# Side-chain substitutions in a minibinder against a Bacteroidota plasmid stabilization protein

A surface that mixes hydrophobic and charged side chains poses a double problem: a binder must shield the nonpolar atoms from water while leaving the charges solvated or paired. The target here, a plasmid stabilization protein from Bacteroidota, presents such a surface across helix, strand and loop segments.

Target sequence: MALKIKWSKYADQNFDRILGYLEAEWGEIVTRAFVRRTYEFLDLLAEFPEIGSVENQEKQIRGFVLVKHVTVFYICKDDSIILLNFYDNRQKPSQRKK

Starting minibinder, 91 residues: EYRSEIDIYVDPRSRLFVLVFVDGNGDFTVRVYDENDNLVATEIITVDYGFSEIASIVLDGNRTYRLVVRPDEPSGDPFEVIAALVRDPNQ

Predicted starting complex, target first:
Amino acid sequence: MALKIKWSKYADQNFDRILGYLEAEWGEIVTRAFVRRTYEFLDLLAEFPEIGSVENQEKQIRGFVLVKHVTVFYICKDDSIILLNFYDNRQKPSQRKK
Amino acid sequence: EYRSEIDIYVDPRSRLFVLVFVDGNGDFTVRVYDENDNLVATEIITVDYGFSEIASIVLDGNRTYRLVVRPDEPSGDPFEVIAALVRDPNQ
């Protein structure tokens, strides 16, 4: 059976930040396409909570690369999935090490 | 360049999820072959604005499969295949 999806405050804020970036850079049509793909993924996640790879074994945090530059981090807790973060690697500063 | 091939061992019965990352738009054909080169699944993945559909394929356990992904219109553009294997919860 499908689990419930819950959004942490951090995940919600970062998702909104990504939408703002997409709309500013690429416009409304691209932004809506990203939202559509995100919710399609969340439907799969609710049914298949193990779809993401374990990224932190101690805390059992899983990650799934939703699009090339955005990874969703989440945990499974009882009958719910808690979205912890939408990480967008395009907003990193230039790398100064390595 | 024109296709990606991956061998994947499946046990127990599982669901395979496949995405394709490429800049821009494209259609990609996913084919899965069993150990005897029999075609057991075919899916089309559409990518719009770099955002991939997710294909879902159920595979029997205790077998190795060959996953083949290729663009329907080869352009030489690089693409990356992401695959995730999850136990089938309905079994």

All structures and binding outcomes described here come from computation rather than experiment.

## Trial 1. Phe21Leu and Ile54Leu

Leucine replaces binder Phe21, which lies in strand 2 against target Val65, Leu66, Val67 and Lys68, and binder Ile54, a loop residue touching target Phe41, Leu44 and Phe64. According to the prediction, the pair makes the binder far worse at holding the target than the starting design. Leu21 loses Leu66, and Leu54 retains only Leu44. Reduced hydrophobic coverage is a plausible cause, although the two effects are not separated.

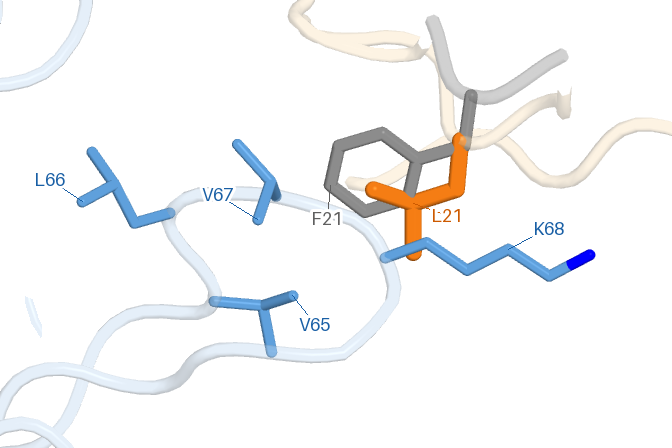
Phe21Leu beside target Val65, Leu66, Val67 and Lys68, with the old side chain gray, the new one orange and target residues blue. In every panel, a dashed line is a polar contact in that particular model; the text counts only contacts that most of the models share.

## Trial 2. Phe21Leu and Phe51Leu

Phe21Leu is now paired with Phe51Leu. Binder loop residue Phe51 contacts target Val30, Ala33, Phe34, Arg37 and Val67, and forms a backbone hydrogen bond to Arg37. With both leucines introduced, predicted affinity holds about steady, and the starting design is retained. Leu21 touches only Val65 and Val67, while Leu51 keeps Ala33, Phe34, Val67 and the hydrogen bond. Binder Asp48 loses its salt bridge to Arg37, and binder Tyr49 leaves target Ile29 and Ala33. The contacts do not explain why these losses are tolerated.

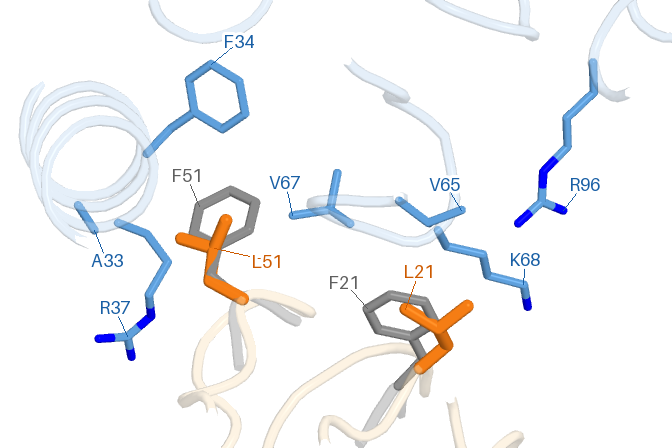
Phe51Leu and Phe21Leu with target Ala33, Phe34, Arg37, Val65, Val67 and Lys68.

## Trial 3. Phe51Leu

Phe51Leu alone removes the ring that spans the target helix and Val67. In this variant, interaction with the target is predicted to be disfavored, and the substitution is dropped. Leu51 preserves the backbone hydrogen bond but no longer packs against Val30 or Arg37, suggesting that it fills the site less completely. Why adding Phe21Leu offsets this penalty remains unclear.

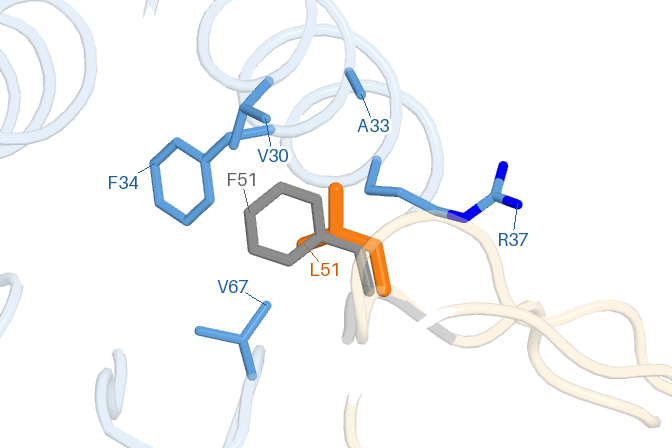
Phe51Leu with target Val30, Ala33, Phe34, Arg37 and Val67.

## Trial 4. Phe21Ile

Phe21Ile puts a β-branched side chain in place of the binder ring lying along target Val65 to Lys68. The variant is expected to bind about equally well and is not adopted. Ile21 reaches only Val67 and Lys68, so a smaller hydrophobic contact appears sufficient here.

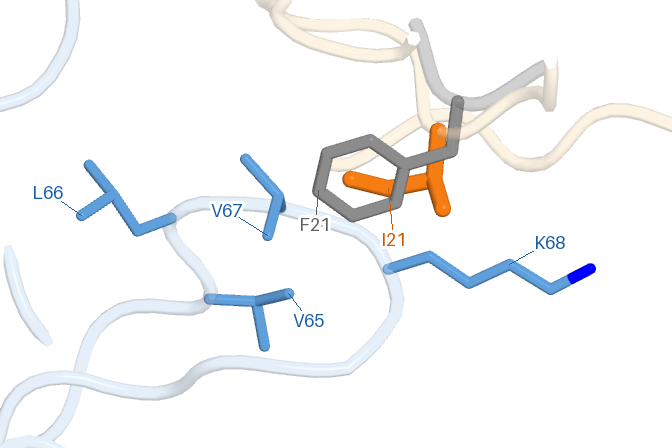
Phe21Ile with target Val65, Leu66, Val67 and Lys68.

## Trial 5. Leu19Ala and Tyr49Thr

These substitutions shorten binder Leu19, which meets target Phe64 from strand 2, and binder Tyr49, which covers target Ile29, Val30 and Ala33 from a loop. Versus the best design so far, the variant is predicted to be a much weaker binder. No reliable bound arrangement emerges, so its contacts are unknown. Removing nonpolar surface from separate patches may be responsible, but neither substitution can be singled out.

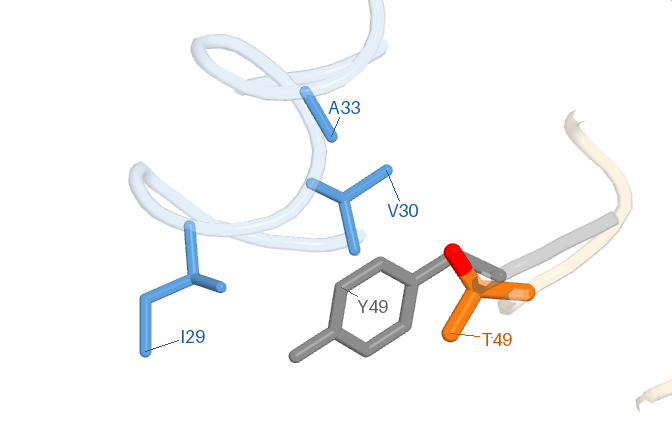
Tyr49Thr with target Ile29, Val30 and Ala33.

## Trial 6. Phe17Arg

Arginine replaces binder Phe17, a strand 2 residue nestled against target Leu44, Phe48 and Ile51. According to the prediction, Phe17Arg makes the binder far worse at holding the target. The variant cannot be placed with confidence. The likely difficulty is that this nonpolar patch offers nothing to repay the cost of stripping water from a charged group.

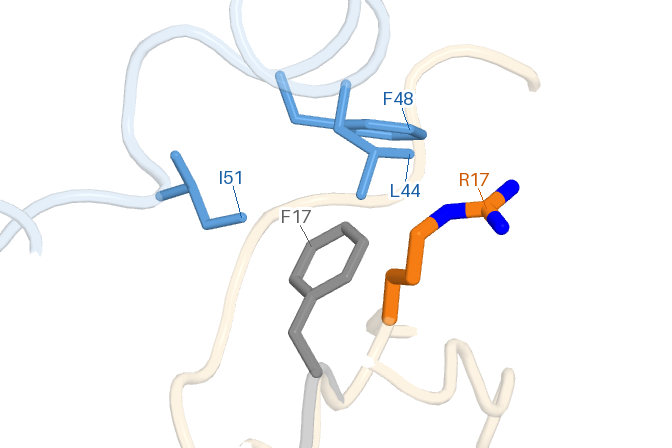
Phe17Arg laid onto the earlier design's pose, with target Leu44, Phe48 and Ile51.

## Trial 7. Ala84His

Histidine replaces binder Ala84 in strand 7, where the alanine only grazes target Ile51. With Ala84His introduced, computed affinity rises, and this variant becomes the best design so far. His84 hydrogen-bonds to the backbone of target Ile51 and rests against target Phe64. The imidazole probably suits this position because it combines a flat packing face with nitrogen atoms able to pair with a backbone polar group.

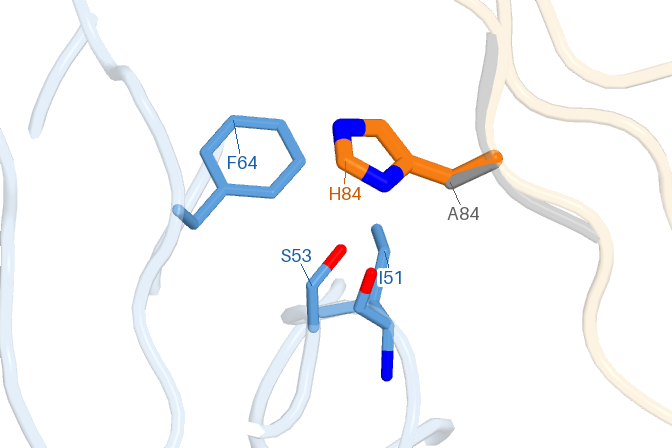
Ala84His with target Ile51, Ser53 and Phe64.

## Trial 8. Asp48Glu and Ile82Arg

On the His84 design, Asp48Glu lengthens a binder loop residue that forms a salt bridge with target Arg37, and Ile82Arg alters a strand 7 position lacking persistent target contact. In this variant, interaction with the target is predicted to be favored, and both substitutions are carried forward with Ala84His. Glu48 pairs with target Arg36 instead, while Arg82 lies against target Val65, presumably through its methylene groups. Greater reach at either position, or both, could explain the gain.

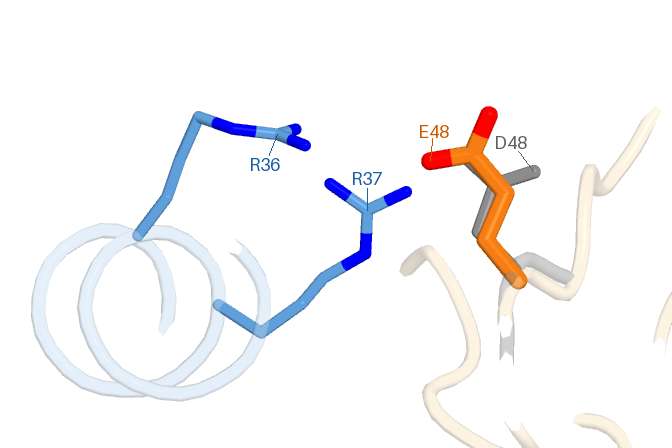
Asp48Glu with target Arg36 and Arg37.

## Trial 9. Phe21Asn

Phe21Asn places a small polar amide where the binder ring covers target Val65 to Lys68. The variant is expected to bind far worse than the best design so far. Its position on the target is unresolved. Given the earlier tolerance of isoleucine, lost hydrophobicity is a likelier cause than lost aromaticity.

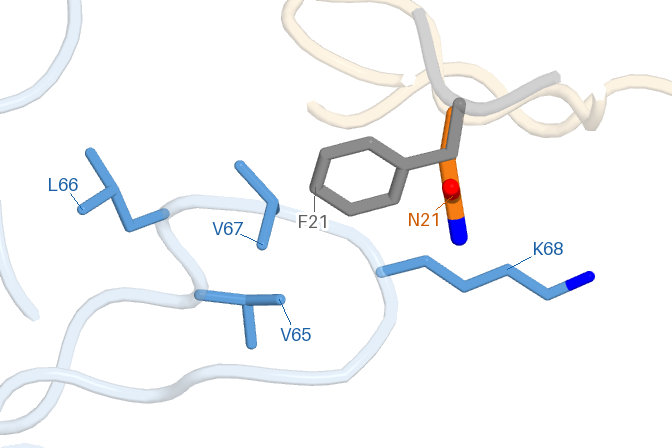
Phe21Asn laid onto the earlier design's pose, with target Val65, Leu66, Val67 and Lys68.

## Trial 10. Glu53Gln and Arg87Pro

Glu53Gln neutralizes a binder loop residue that just brushes target Arg37, and Arg87Pro changes a strand 7 residue with no consistent target partner. Versus the best design so far, the variant is predicted to be about as good a binder, and neither change is kept. Gln53 remains in marginal contact with Arg37, and Pro87 skims target Glu50. Both positions seem peripheral, which may explain why even proline, usually disruptive in strands, is accommodated.

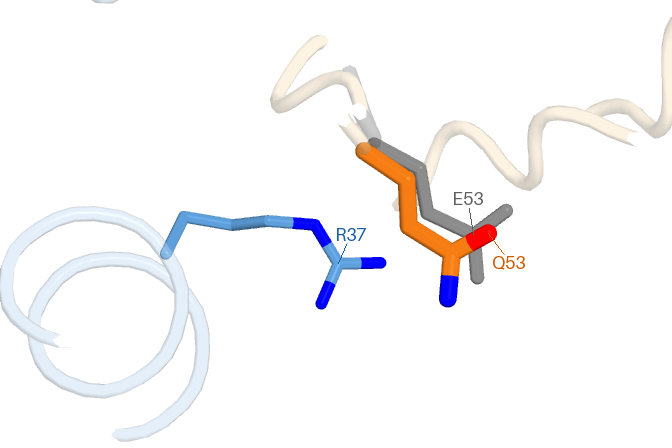
Glu53Gln with target Arg37.

## Trial 11. Gly50Leu and Ile54Ala

Gly50Leu enlarges a binder loop residue that scarcely reaches target Val67, while Ile54Ala trims the side chain contacting target Phe41, Leu44 and Phe64. According to the prediction, the pair leaves the binder much less able to hold the target. There is no dependable model of the complex. Alanine may leave a hydrophobic gap, leucine may hinder a loop conformation available to glycine, or both.

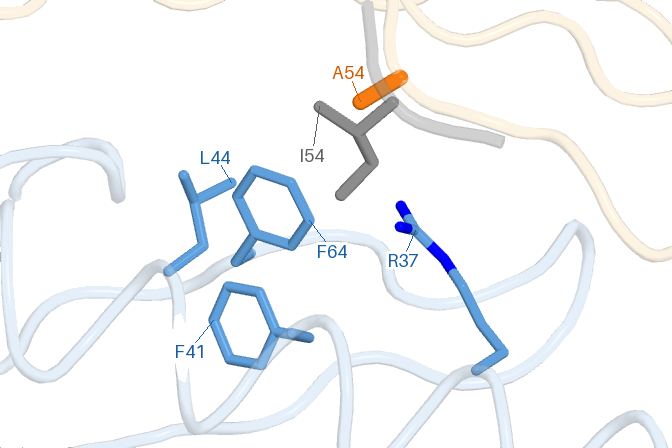
Ile54Ala with target Arg37, Phe41, Leu44 and Phe64.

## Trial 12. Asn36Asp

Asn36Asp adds a negative charge at a binder loop position without sustained target contact. With it introduced, modeled affinity is essentially unchanged, and the substitution is not retained. Asp36 likewise finds no regular partner, consistent with a position outside the interface.

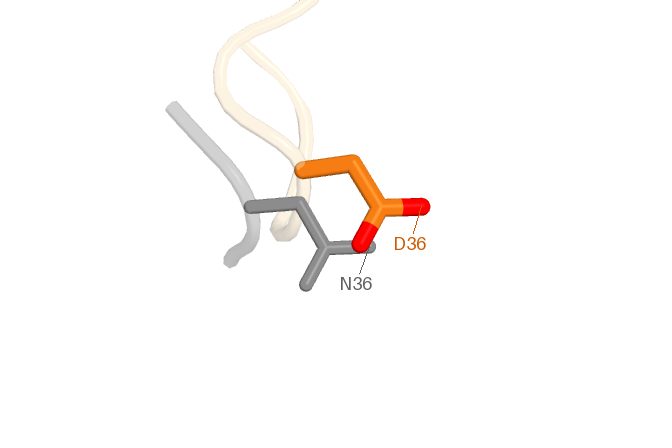
Asn36Asp, with no target residue near enough to be drawn.

## Trial 13. Phe21Arg and Asp23Leu

Phe21Arg puts a charge at the binder position facing target Val65 to Lys68, and Asp23Leu removes a binder loop carboxylate that forms a salt bridge with Lys68. In this variant, interaction with the target is predicted to be strongly disfavored. The binder adopts a different pose, in which Arg21 touches target Tyr39 and pairs with target Asp43, while Leu23 has no stable contact. The new salt bridge apparently cannot replace the original interactions, though either substitution could drive the shift.

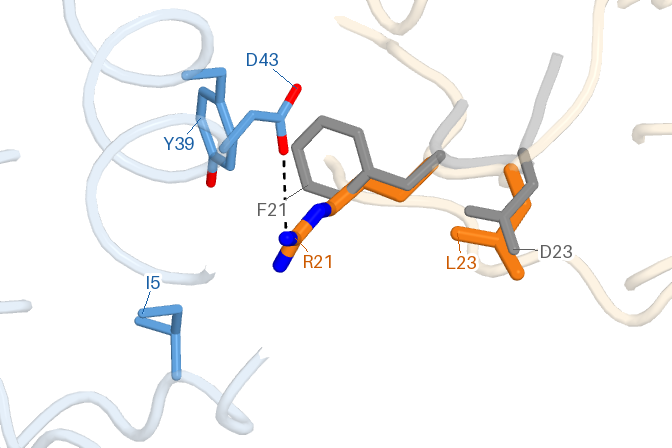
Phe21Arg and Asp23Leu with target Ile5, Tyr39 and Asp43, the old binder laid onto the new pose.

## Trial 14. Glu53Asp and Ile54Leu

Glu53Asp shortens the binder residue at the fringe of target Arg37, and Ile54Leu moves the branch point of the side chain facing target Phe41, Leu44 and Phe64. The variant is expected to bind far worse. Asp53 gains a salt bridge with Arg37 but approaches the like charge of target Glu40. Leu54 again keeps only Leu44, and binder Phe21 loses target Leu66. The resemblance to trial 1 suggests that shape matters at position 54, although repulsion may contribute.

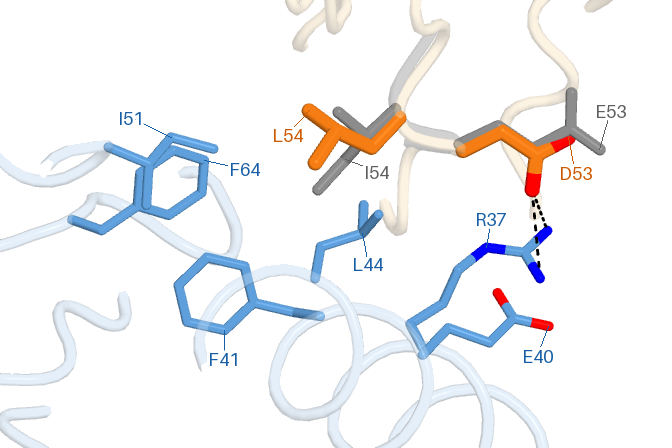
Ile54Leu and Glu53Asp with target Arg37, Glu40, Phe41, Leu44 and Phe64.

## Trial 15. Arg15Met and Phe51Ile

Methionine replaces binder Arg15, which leans on target Phe48 from strand 2, and isoleucine replaces binder Phe51 between the target helix and Val67. Versus the best design so far, the variant is predicted to be much the weaker binder. Met15 maintains the Phe48 contact, but the new isoleucine misses target Val30, and binder Tyr49 loses target Ala33. Poorer helix coverage would fit trial 3, though a cost from removing the Arg15 charge cannot be excluded.

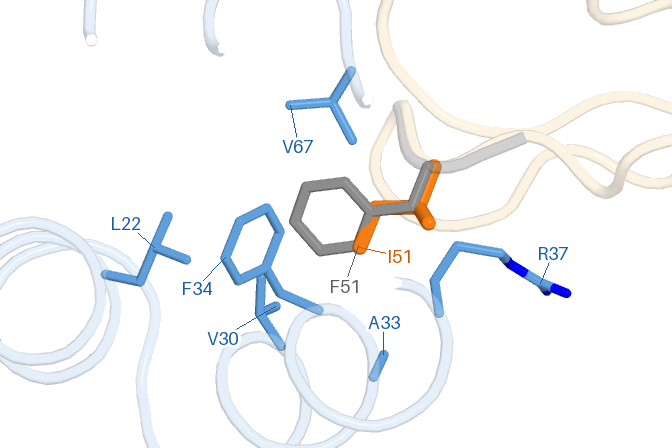
Phe51Ile with target Val30, Ala33, Phe34, Arg37 and Val67.

## Trial 16. Glu53Trp and Ile54Val

Glu53Trp adds bulk where the binder loop lightly touches target Arg37, and Ile54Val removes one carbon from the side chain meeting target Phe41, Leu44 and Phe64. According to the prediction, the pair greatly weakens the binder's hold. Trp53 rests on target Glu40, Val54 reaches only Leu44, and binder Phe21 loses target Leu66. Lost contact with the two target phenylalanines is again a plausible cause, but the effect of tryptophan is not isolated.

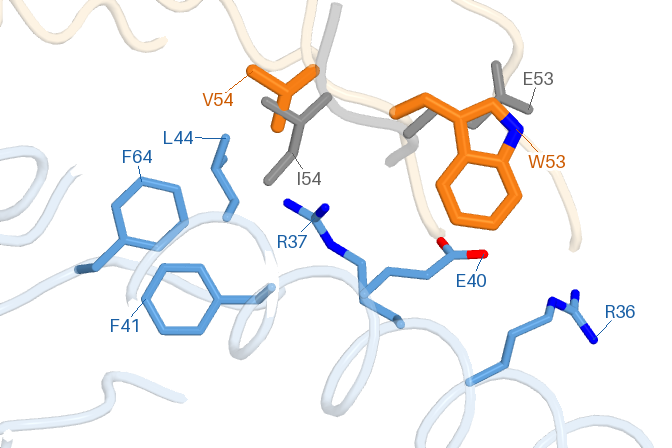
Ile54Val and Glu53Trp with target Arg37, Glu40, Phe41, Leu44 and Phe64.

## The final design and what the target favors

The best design overall comes from trial 8 and carries Asp48Glu, Ile82Arg and Ala84His. It is predicted to bind far better than the starting design, with a confidently modeled interface.

Final sequence: EYRSEIDIYVDPRSRLFVLVFVDGNGDFTVRVYDENDNLVATEIITVEYGFSEIASIVLDGNRTYRLVVRPDEPSGDPFEVRAHLVRDPNQ

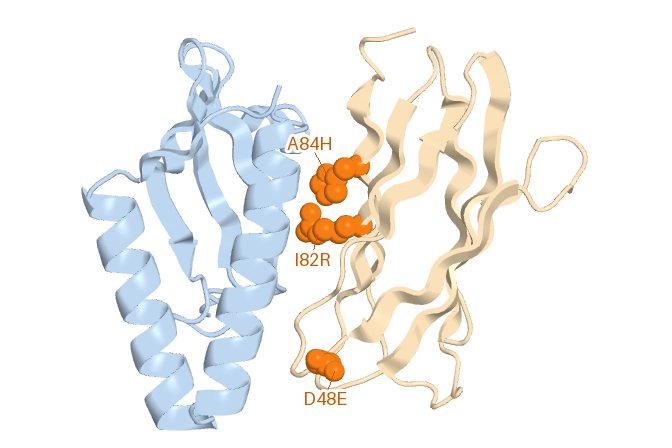
The final complex, with the target pale blue, the binder pale orange and the side chains changed by Asp48Glu, Ile82Arg and Ala84His as orange spheres.

The predictions favor a broad hydrophobic face. In binder strand 2, Phe17 covers target Leu44, Phe48 and Ile51, Leu19 meets target Phe64, and position 21 accepts phenylalanine or isoleucine beside target Val67. In the binder loop, aromatic Tyr49 and Phe51 cover the target helix, while Ile54 reaches target Phe41, Leu44 and Phe64. Every variant replacing Ile54 fares far worse, although each also carries another substitution.

Around this face, the predictions favor histidine at binder position 84, for packing and a hydrogen bond to the target backbone, and Glu48 together with Arg82. The modeled salt bridges join binder Glu48 to target Arg36 and binder Asp23 to target Lys68. The predictions argue against arginine at binder position 17, polar side chains at 21 and, less uniformly, aliphatic replacements at 51. They also discourage shrinking Leu19 and Tyr49 together, or giving up hydrophobic packing in exchange for a new salt bridge.